Editing a minibinder against serine O-acetyltransferase

An isoleucine projected from a helix of the target, serine O-acetyltransferase from Pseudomonadota, into a cluster of nonpolar side chains on a 90-residue minibinder. All structures and outcomes described here were computed, and none was measured at the bench.

Target sequence: MLTINSLDTCSRQELEAYASLIGNRGKLLSGAEIHPRSEIGRRFILDHGWGVVIGETSVIGDDCYMLGGVTLGAAGIAGNSSVKRHPTLGDRVQIGAFARIFGNIHIGNDVFIGTHCCVTYSIASGSIVTLRSETQVVRDGVTPHASDRTA

Starting binder: MELLTNLEIIETLNKIFNAAKGKIPASSVKKSDVKKLFKSLDKMTPEDYKSLAKDYRKLEKKLPSGAKHEMVLVMEYYGVDGYLGSSDLE

Structure prediction before any mutation:
Amino acid sequence: MLTINSLDTCSRQELEAYASLIGNRGKLLSGAEIHPRSEIGRRFILDHGWGVVIGETSVIGDDCYMLGGVTLGAAGIAGNSSVKRHPTLGDRVQIGAFARIFGNIHIGNDVFIGTHCCVTYSIASGSIVTLRSETQVVRDGVTPHASDRTA
Amino acid sequence: MELLTNLEIIETLNKIFNAAKGKIPASSVKKSDVKKLFKSLDKMTPEDYKSLAKDYRKLEKKLPSGAKHEMVLVMEYYGVDGYLGSSDLE
């Protein structure tokens, strides 16, 4: 007589298919895409996570915080390889909205990456990466609310 | 009739993803529990996902350290999964 466990249990192939189906539901509900093969540590916080993309070979350590619109992507136009090509993040990394991190690079522990930063090389632990912008330039033209000449 | 509680959803999701990755035996996941999970997920509203997230945060202290389900629940709480397709720029 066969045990209930041997007849009632799933194969790994079935579980991979179920994980894909569950993942597809989450993508449709959230607007964020996290590849099922990515490795994400404990206590990951995805805050306002619409528009997030986390690629297949991504690795994220513990206690990381990520805002929406962030991409962990591969560099350049992809070949047919499934090799490690996405970023590896250490522990306690904080990533501001719409930052883009590309390639097989390493982001060290305790790094802060500011909003809209584009990072394509490895960043040492404890670093703060920010995007600095100039004062806005306001010129004559069609502006609804910006120029003292059009108001 | 045989809908899962929030705790059972949390536990079943964790088992499926870890078993799919080979981190625990596939034999730890019953087909009947998978069927109940999908039936339960089909009935979830946004309010149900918020309730699930609140229960997850209550259970976090009682769950084994390093459990992968924390990540899975955060993803499901925000509706994020990343389990399909090439999501990268390749």

That isoleucine, target I22, lay against binder L13, I16 and F17 from helix 1 and F38 from helix 2. Binder K23 and D42 formed salt bridges with target E39 and R25, respectively.

Step 1 was A19->G in binder helix 1, where the alanine had grazed target R12 and L15. Swapped into the starting design, it boosted predicted binding and was carried forward. The glycine stayed just as peripheral, but the pose shifted: binder I16 reached target Y18, and binder K21 and A26 engaged target R12. Removing the methyl group may have let the helix settle more favorably.

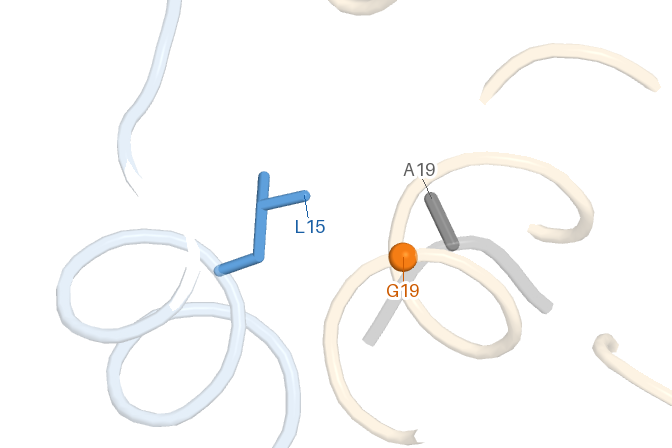
Binder A19->G beside target L15, with the old side chain in gray, the new one in orange and the target in blue. In every panel, a dashed line is a polar contact in that particular model; the discussion ignores those that don't recur across predictions.

Step 2 was K61->I in binder helix 3, where the lysine had brushed target R42. The computed verdict was destabilizing for binding. The isoleucine found no lasting partner, and the binder moved, gaining packing on target I45 but losing salt bridges to target E39 and R25. A nonpolar side chain probably had little to offer beside an arginine.

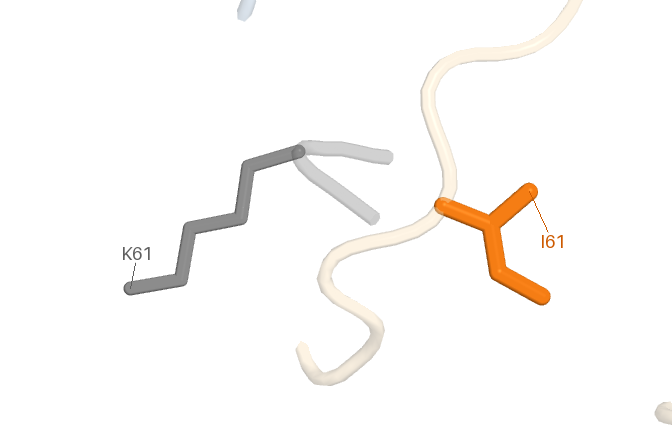
Binder K61->I, with the old binder laid onto the new pose and no target residue near enough to draw.

Step 3 was F17->L + E76->S. Binder F17 had rested on target A19, I22 and P36, and binder E76, in helix 4, on target L46. In this variant the modelled hold on the target was about unchanged, and the running best stood. The leucine kept only target A19, and the serine made no steady contact. The thinner packing did not explain the even result.

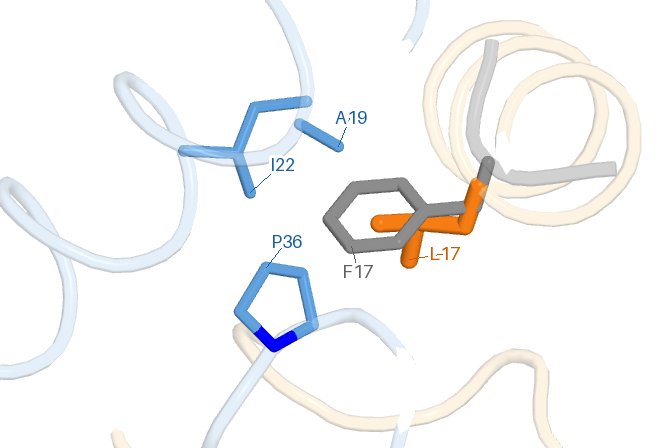
Binder F17->L with target A19, I22 and P36.

Step 4 was E60->Q + E70->K. Binder E60, in helix 3, had lain against target R42 and hydrogen-bonded to the backbone of target R43; binder E70, in helix 4, had no regular partner. The pair made predicted binding weaker. Q60 merely packed against target R43, and K70 stayed unengaged. Losing an acid beside arginines was a plausible cause, though this step could not separate the edits.

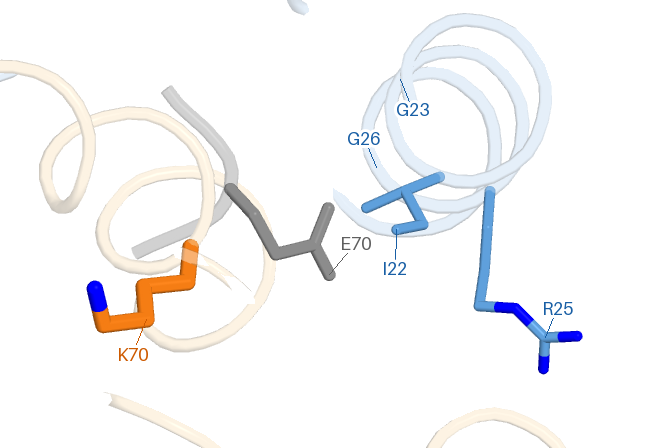
Binder E70->K with target I22, G23, R25 and G26.

Step 5 was I16->E, at a binder helix 1 position nestled against target Y18, A19 and I22. In predicted binding, the running best had a large advantage over the variant. No reliable pose emerged, so new contacts could not be read. Burying a carboxylate on this nonpolar patch would likely strip away its water without supplying a compensating charge.

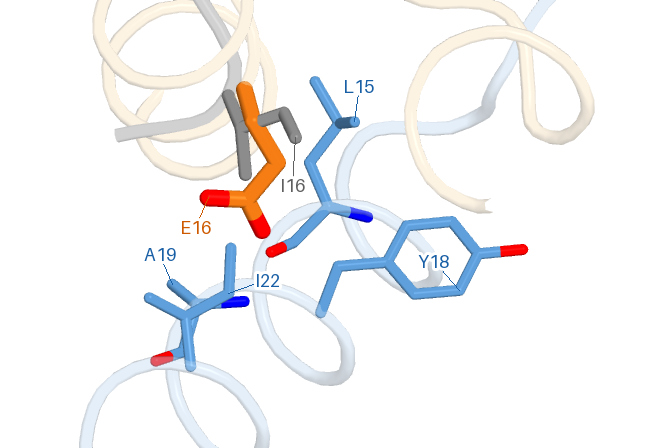
Binder I16->E, laid onto the earlier design's pose, with target L15, Y18, A19 and I22.

Step 6 was Y56->I + L73->I. Binder Y56, in helix 3, had made no consistent target contact, while binder L73, in helix 4, had touched target I34. Introduced into the running best, the edits impaired modelled binding. Neither isoleucine held a contact. Branching nearer the backbone may have cost position 73 its reach, or losing the tyrosine may have disturbed the binder's own packing.

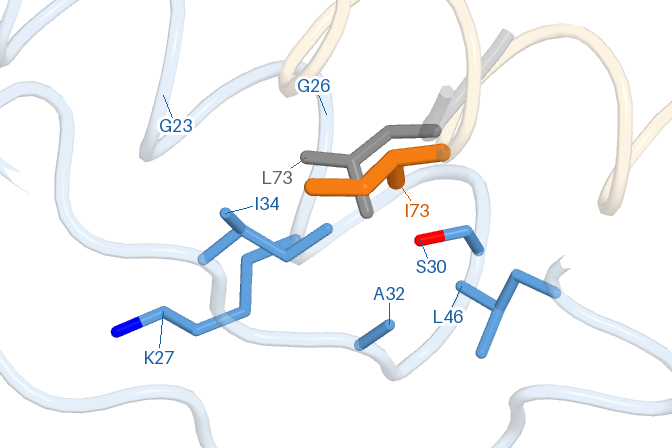
Binder L73->I with target G23, G26, K27, S30, A32, I34 and L46.

Step 7 was K31->A + K61->I. Binder K31, in helix 2, had stretched along target D8, T9 and C10, with hydrogen bonds to that loop's backbone and a salt bridge to target E14; binder K61 had skimmed target R42. The predicted effect on binding was destabilizing. A31 kept only a backbone hydrogen bond to target D8, I61 had no partner, and the pose shifted as nearby binder residues took up the loop. Since K61->I had already fared worse alone, the alanine's share remained uncertain.

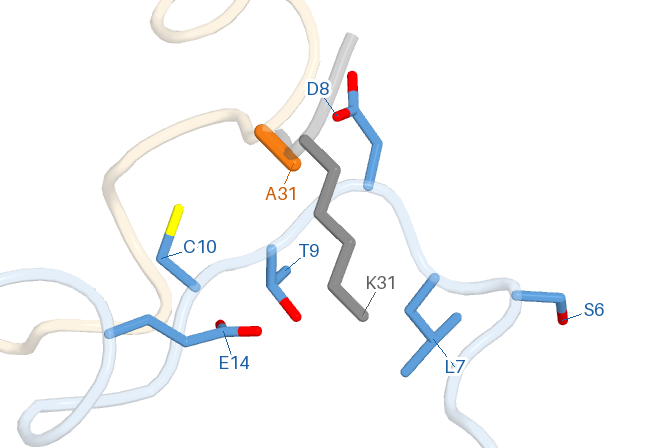
Binder K31->A with target S6, L7, D8, T9, C10 and E14.

Step 8 was E60->Q alone, replacing the binder glutamate that met target R42 and R43. The binder's computed hold was weaker. Glutamine preserved the hydrogen bond to the target R43 backbone but no longer lay against R42, while binder L89 picked up target I45. As glutamine and glutamate are close in size, the missing charge was the likely cause.

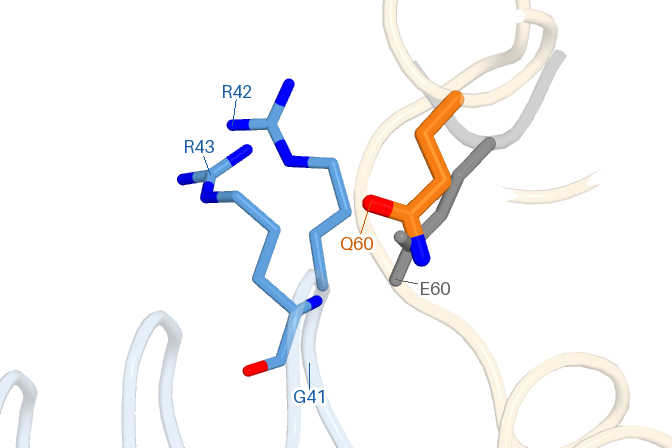
Binder E60->Q with target G41, R42 and R43.

Step 9 was V72->L in binder helix 4, where the valine had sat against target F44. The edit weakened predicted binding. Leucine touched the same residue, so the contacts did not explain the loss; the space may simply have suited the smaller side chain.

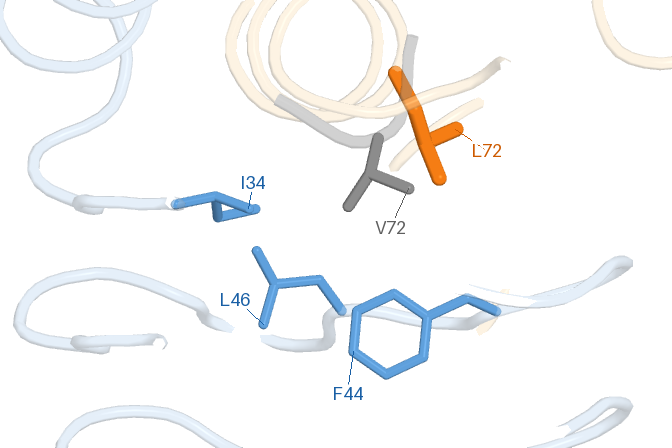
Binder V72->L with target I34, F44 and L46.

Step 10 was L73->E, at the binder leucine adjoining target I34. The comparison of modelled binding favored the running best by a wide margin. Glutamate still reached I34, but the pose changed and binder K21 lost its packing against target R37. A charge pressed against a nonpolar side chain was probably costly.

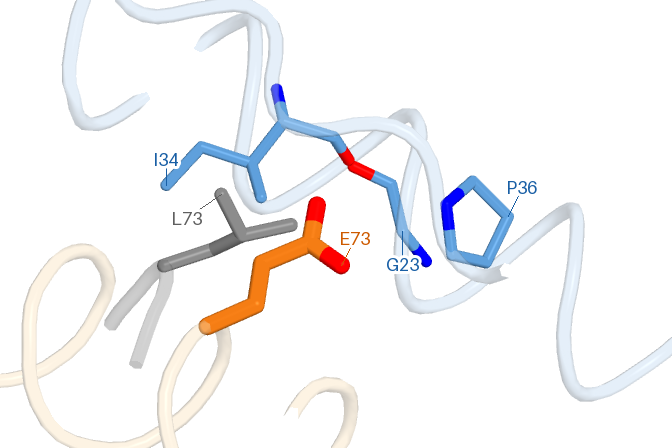
Binder L73->E with target G23, I34 and P36, the old binder laid onto the new pose.

Step 11 was K68->Q + Y78->F, both in binder helix 4. K68 had lacked a steady partner, and Y78 had only grazed target L29. Together the edits boosted predicted binding, and both entered the running best. Q68 settled against target I40, F78 made no lasting contact, and binder Y83 reached target Y65. A neutral amide may have approached the loop bearing target R42 more easily than lysine, but neither edit was tested alone.

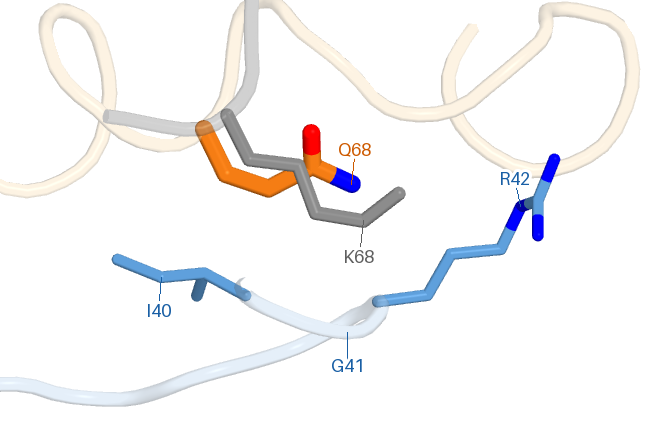
Binder K68->Q with target I40, G41 and R42.

Step 12 was K61->D, at the binder helix 3 lysine on the fringe of target R42. The computed verdict was stabilizing for binding, and the edit was kept. Aspartate formed salt bridges with target R42 and R43. Because isoleucine had also removed the positive charge yet fared worse, the gain likely came from adding attraction to the arginines.

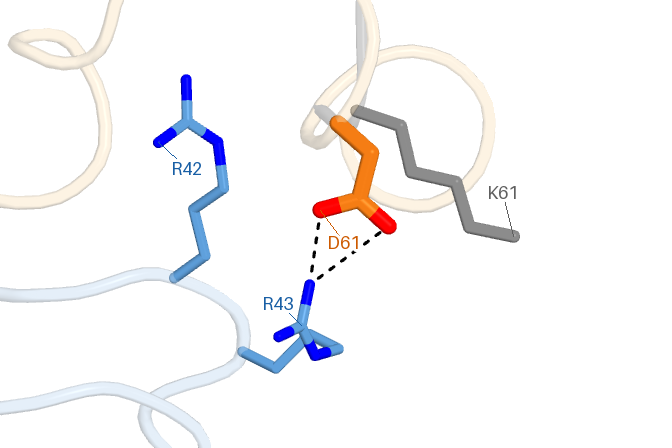
Binder K61->D with target R42 and R43.

Step 13 was I16->M + D81->A. Binder I16 had covered target Y18, A19 and I22, and binder D81, in a loop, had lightly touched target I45. This variant's predicted hold was weaker. Methionine retained only target Y18, alanine had no steady contact, and binder helix 4 lost contacts with target I22, S30 and S38. A poorer fit at position 16 seemed plausible, though the two edits were confounded.

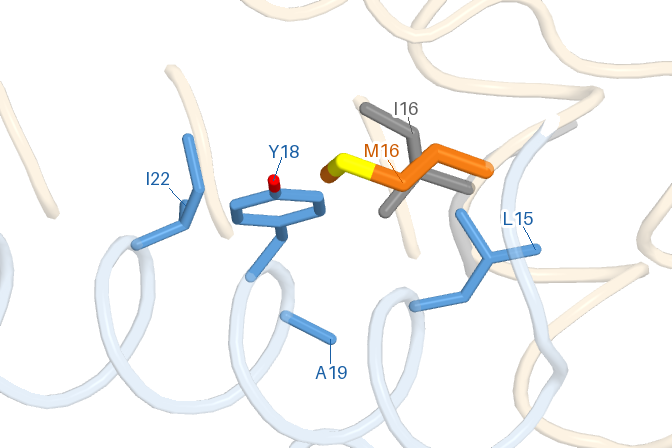
Binder I16->M with target L15, Y18, A19 and I22.

Step 14 was E70->R + L73->M in binder helix 4. By then E70 lay against target I22, and L73 against target G26, S30 and I34. The pair made modelled binding weaker. R70 met target P36 instead, and M73 kept only I34. Packing was gained on target L29, but binder Q68 and H69 lost hydrogen bonds to the target backbone. Either longer side chain might have unseated the helix.

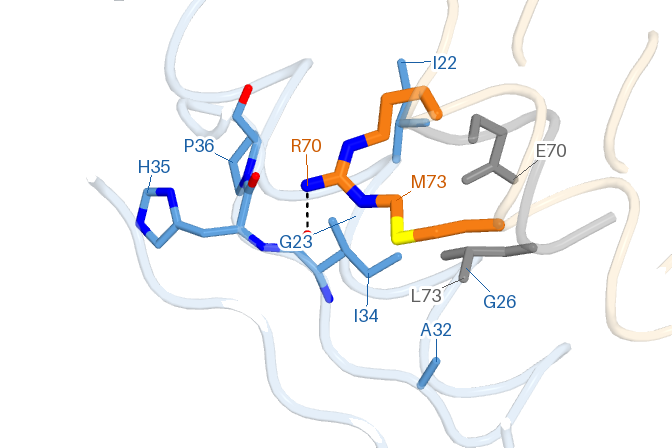
Binder E70->R + L73->M with target I22, G23, G26, A32, I34, H35 and P36.

Step 15 was L73->Q + S87->A. Binder L73 had touched target G26, S30 and I34, while S87, in the binder's tail, had no settled partner. Against the running best, predicted binding was roughly a tie, and neither edit was kept. Glutamine preserved the packing and added hydrogen bonds to target S30 and the K27 backbone. Binder A87 bonded through its backbone to target T115, while contacts with target I40 thinned. Gains and losses may have cancelled.

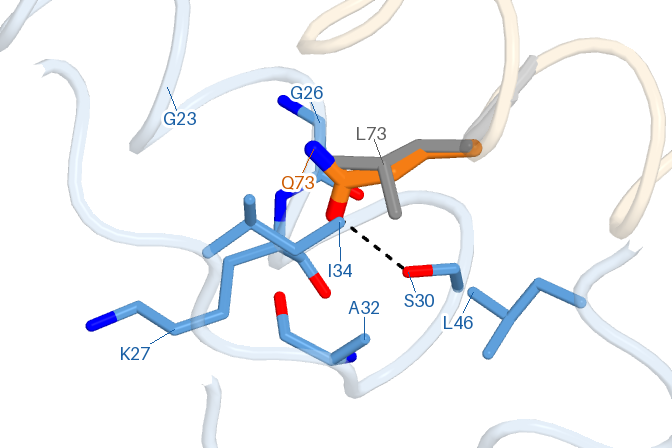
Binder L73->Q with target G23, G26, K27, S30, A32, I34 and L46.

Step 16 was I16->M alone, at the binder position facing target Y18, A19 and I22. Placed in the running best, it impaired computed binding. Methionine held Y18 and I22 but missed target A19, and binder Q68 and H69 came away from target I40. Nonpolar character was evidently not enough, and isoleucine's compact, branched shape probably mattered.

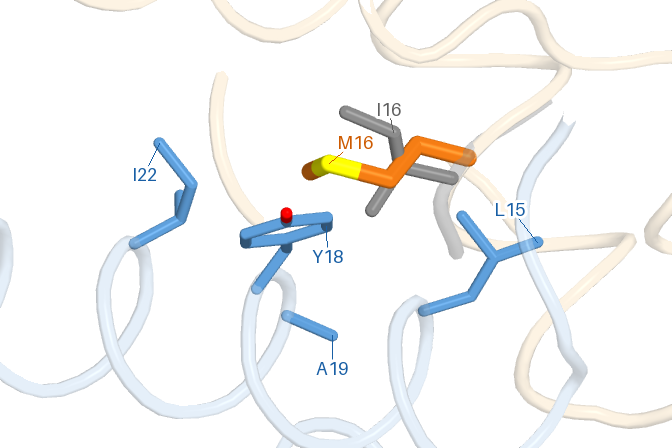
Binder I16->M with target L15, Y18, A19 and I22.

Step 17 was E60->M. The binder glutamate had packed against and hydrogen-bonded with target R42 and R43. The predicted verdict was strongly destabilizing for binding. Methionine kept only packing on R43, and binder L63 and Q68 lost hydrogen bonds to the same target loop. Glutamine had earlier given up the charge; methionine also gave up the polar end, which may explain its larger penalty.

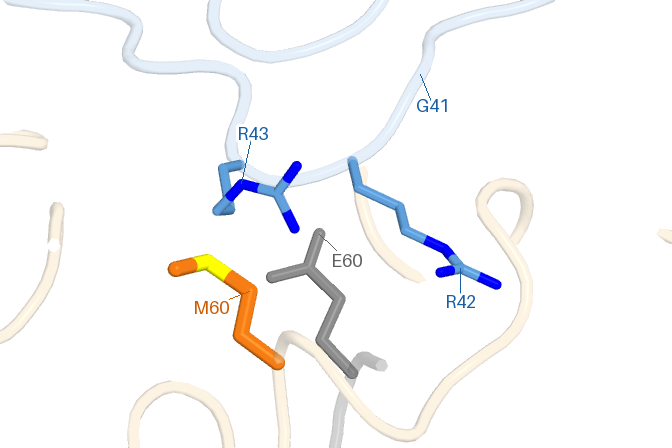
Binder E60->M with target G41, R42 and R43.

Step 18 was E70->K + D81->Y. Binder E70 had leaned on target I22, and binder D81 had skirted target I45. The variant's modelled hold was weaker. Neither new residue kept a target contact, the pose shifted, and binder Q68 and H69 lost their bonds to the target backbone. Reduced negative charge may have contributed, but neither edit was isolated.

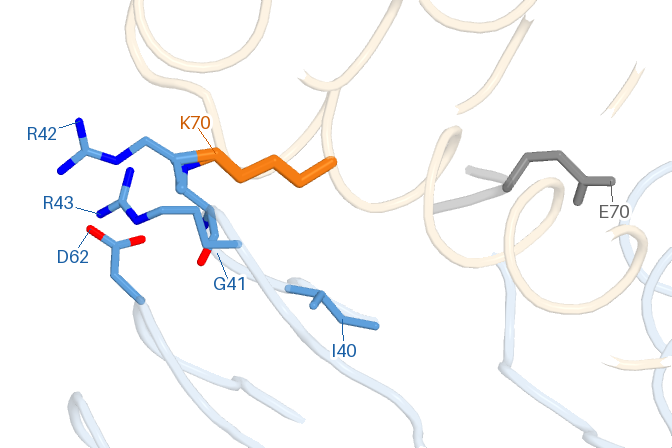
Binder E70->K with target I40, G41, R42, R43 and D62, the old binder laid onto the new pose.

The overall best was the design from step 12, carrying A19->G + K61->D + K68->Q + Y78->F. Its predicted binding was far better than that of the starting design, and its interface was modelled with confidence.

Final binder: MELLTNLEIIETLNKIFNGAKGKIPASSVKKSDVKKLFKSLDKMTPEDYKSLAKDYRKLEDKLPSGAQHEMVLVMEYFGVDGYLGSSDLE

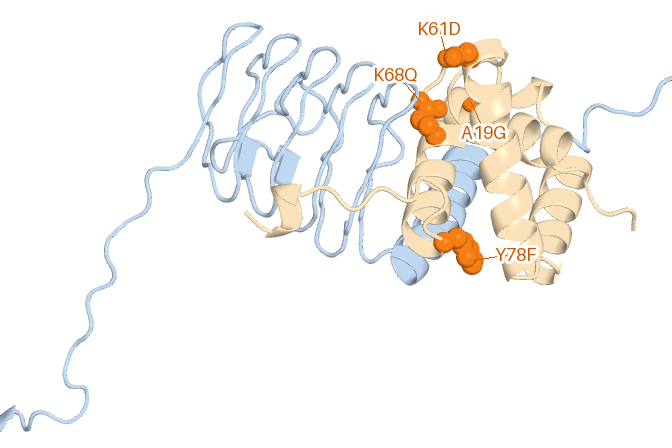
The whole final complex, with the target in pale blue, the binder in pale orange and side chains that differ from the start as orange spheres.

The predictions favored a binder that covered the nonpolar helix face around target Y18, A19 and I22. Binder L13, I16, F17 and F38 did so, with isoleucine preferred at 16 over methionine and especially glutamate. They also favored acids at binder 60 and 61, facing target R42 and R43, and glycine at binder 19. Binder V29 and K31 held the target loop from D8 to C10, though their separate worth was not established.

Along binder helix 4, the predictions favored valine at 72 against target F44, and Q68 together with F78. Position 73 suited leucine, with neutral glutamine tolerated alongside S87->A. Every variant that put a base at binder 70 fared worse, though always with a second edit. The changes most clearly disfavored were a negative charge at binder 16 or 73, against nonpolar target surface, and a nonpolar side chain at binder 60 or 61, beside the target's arginines.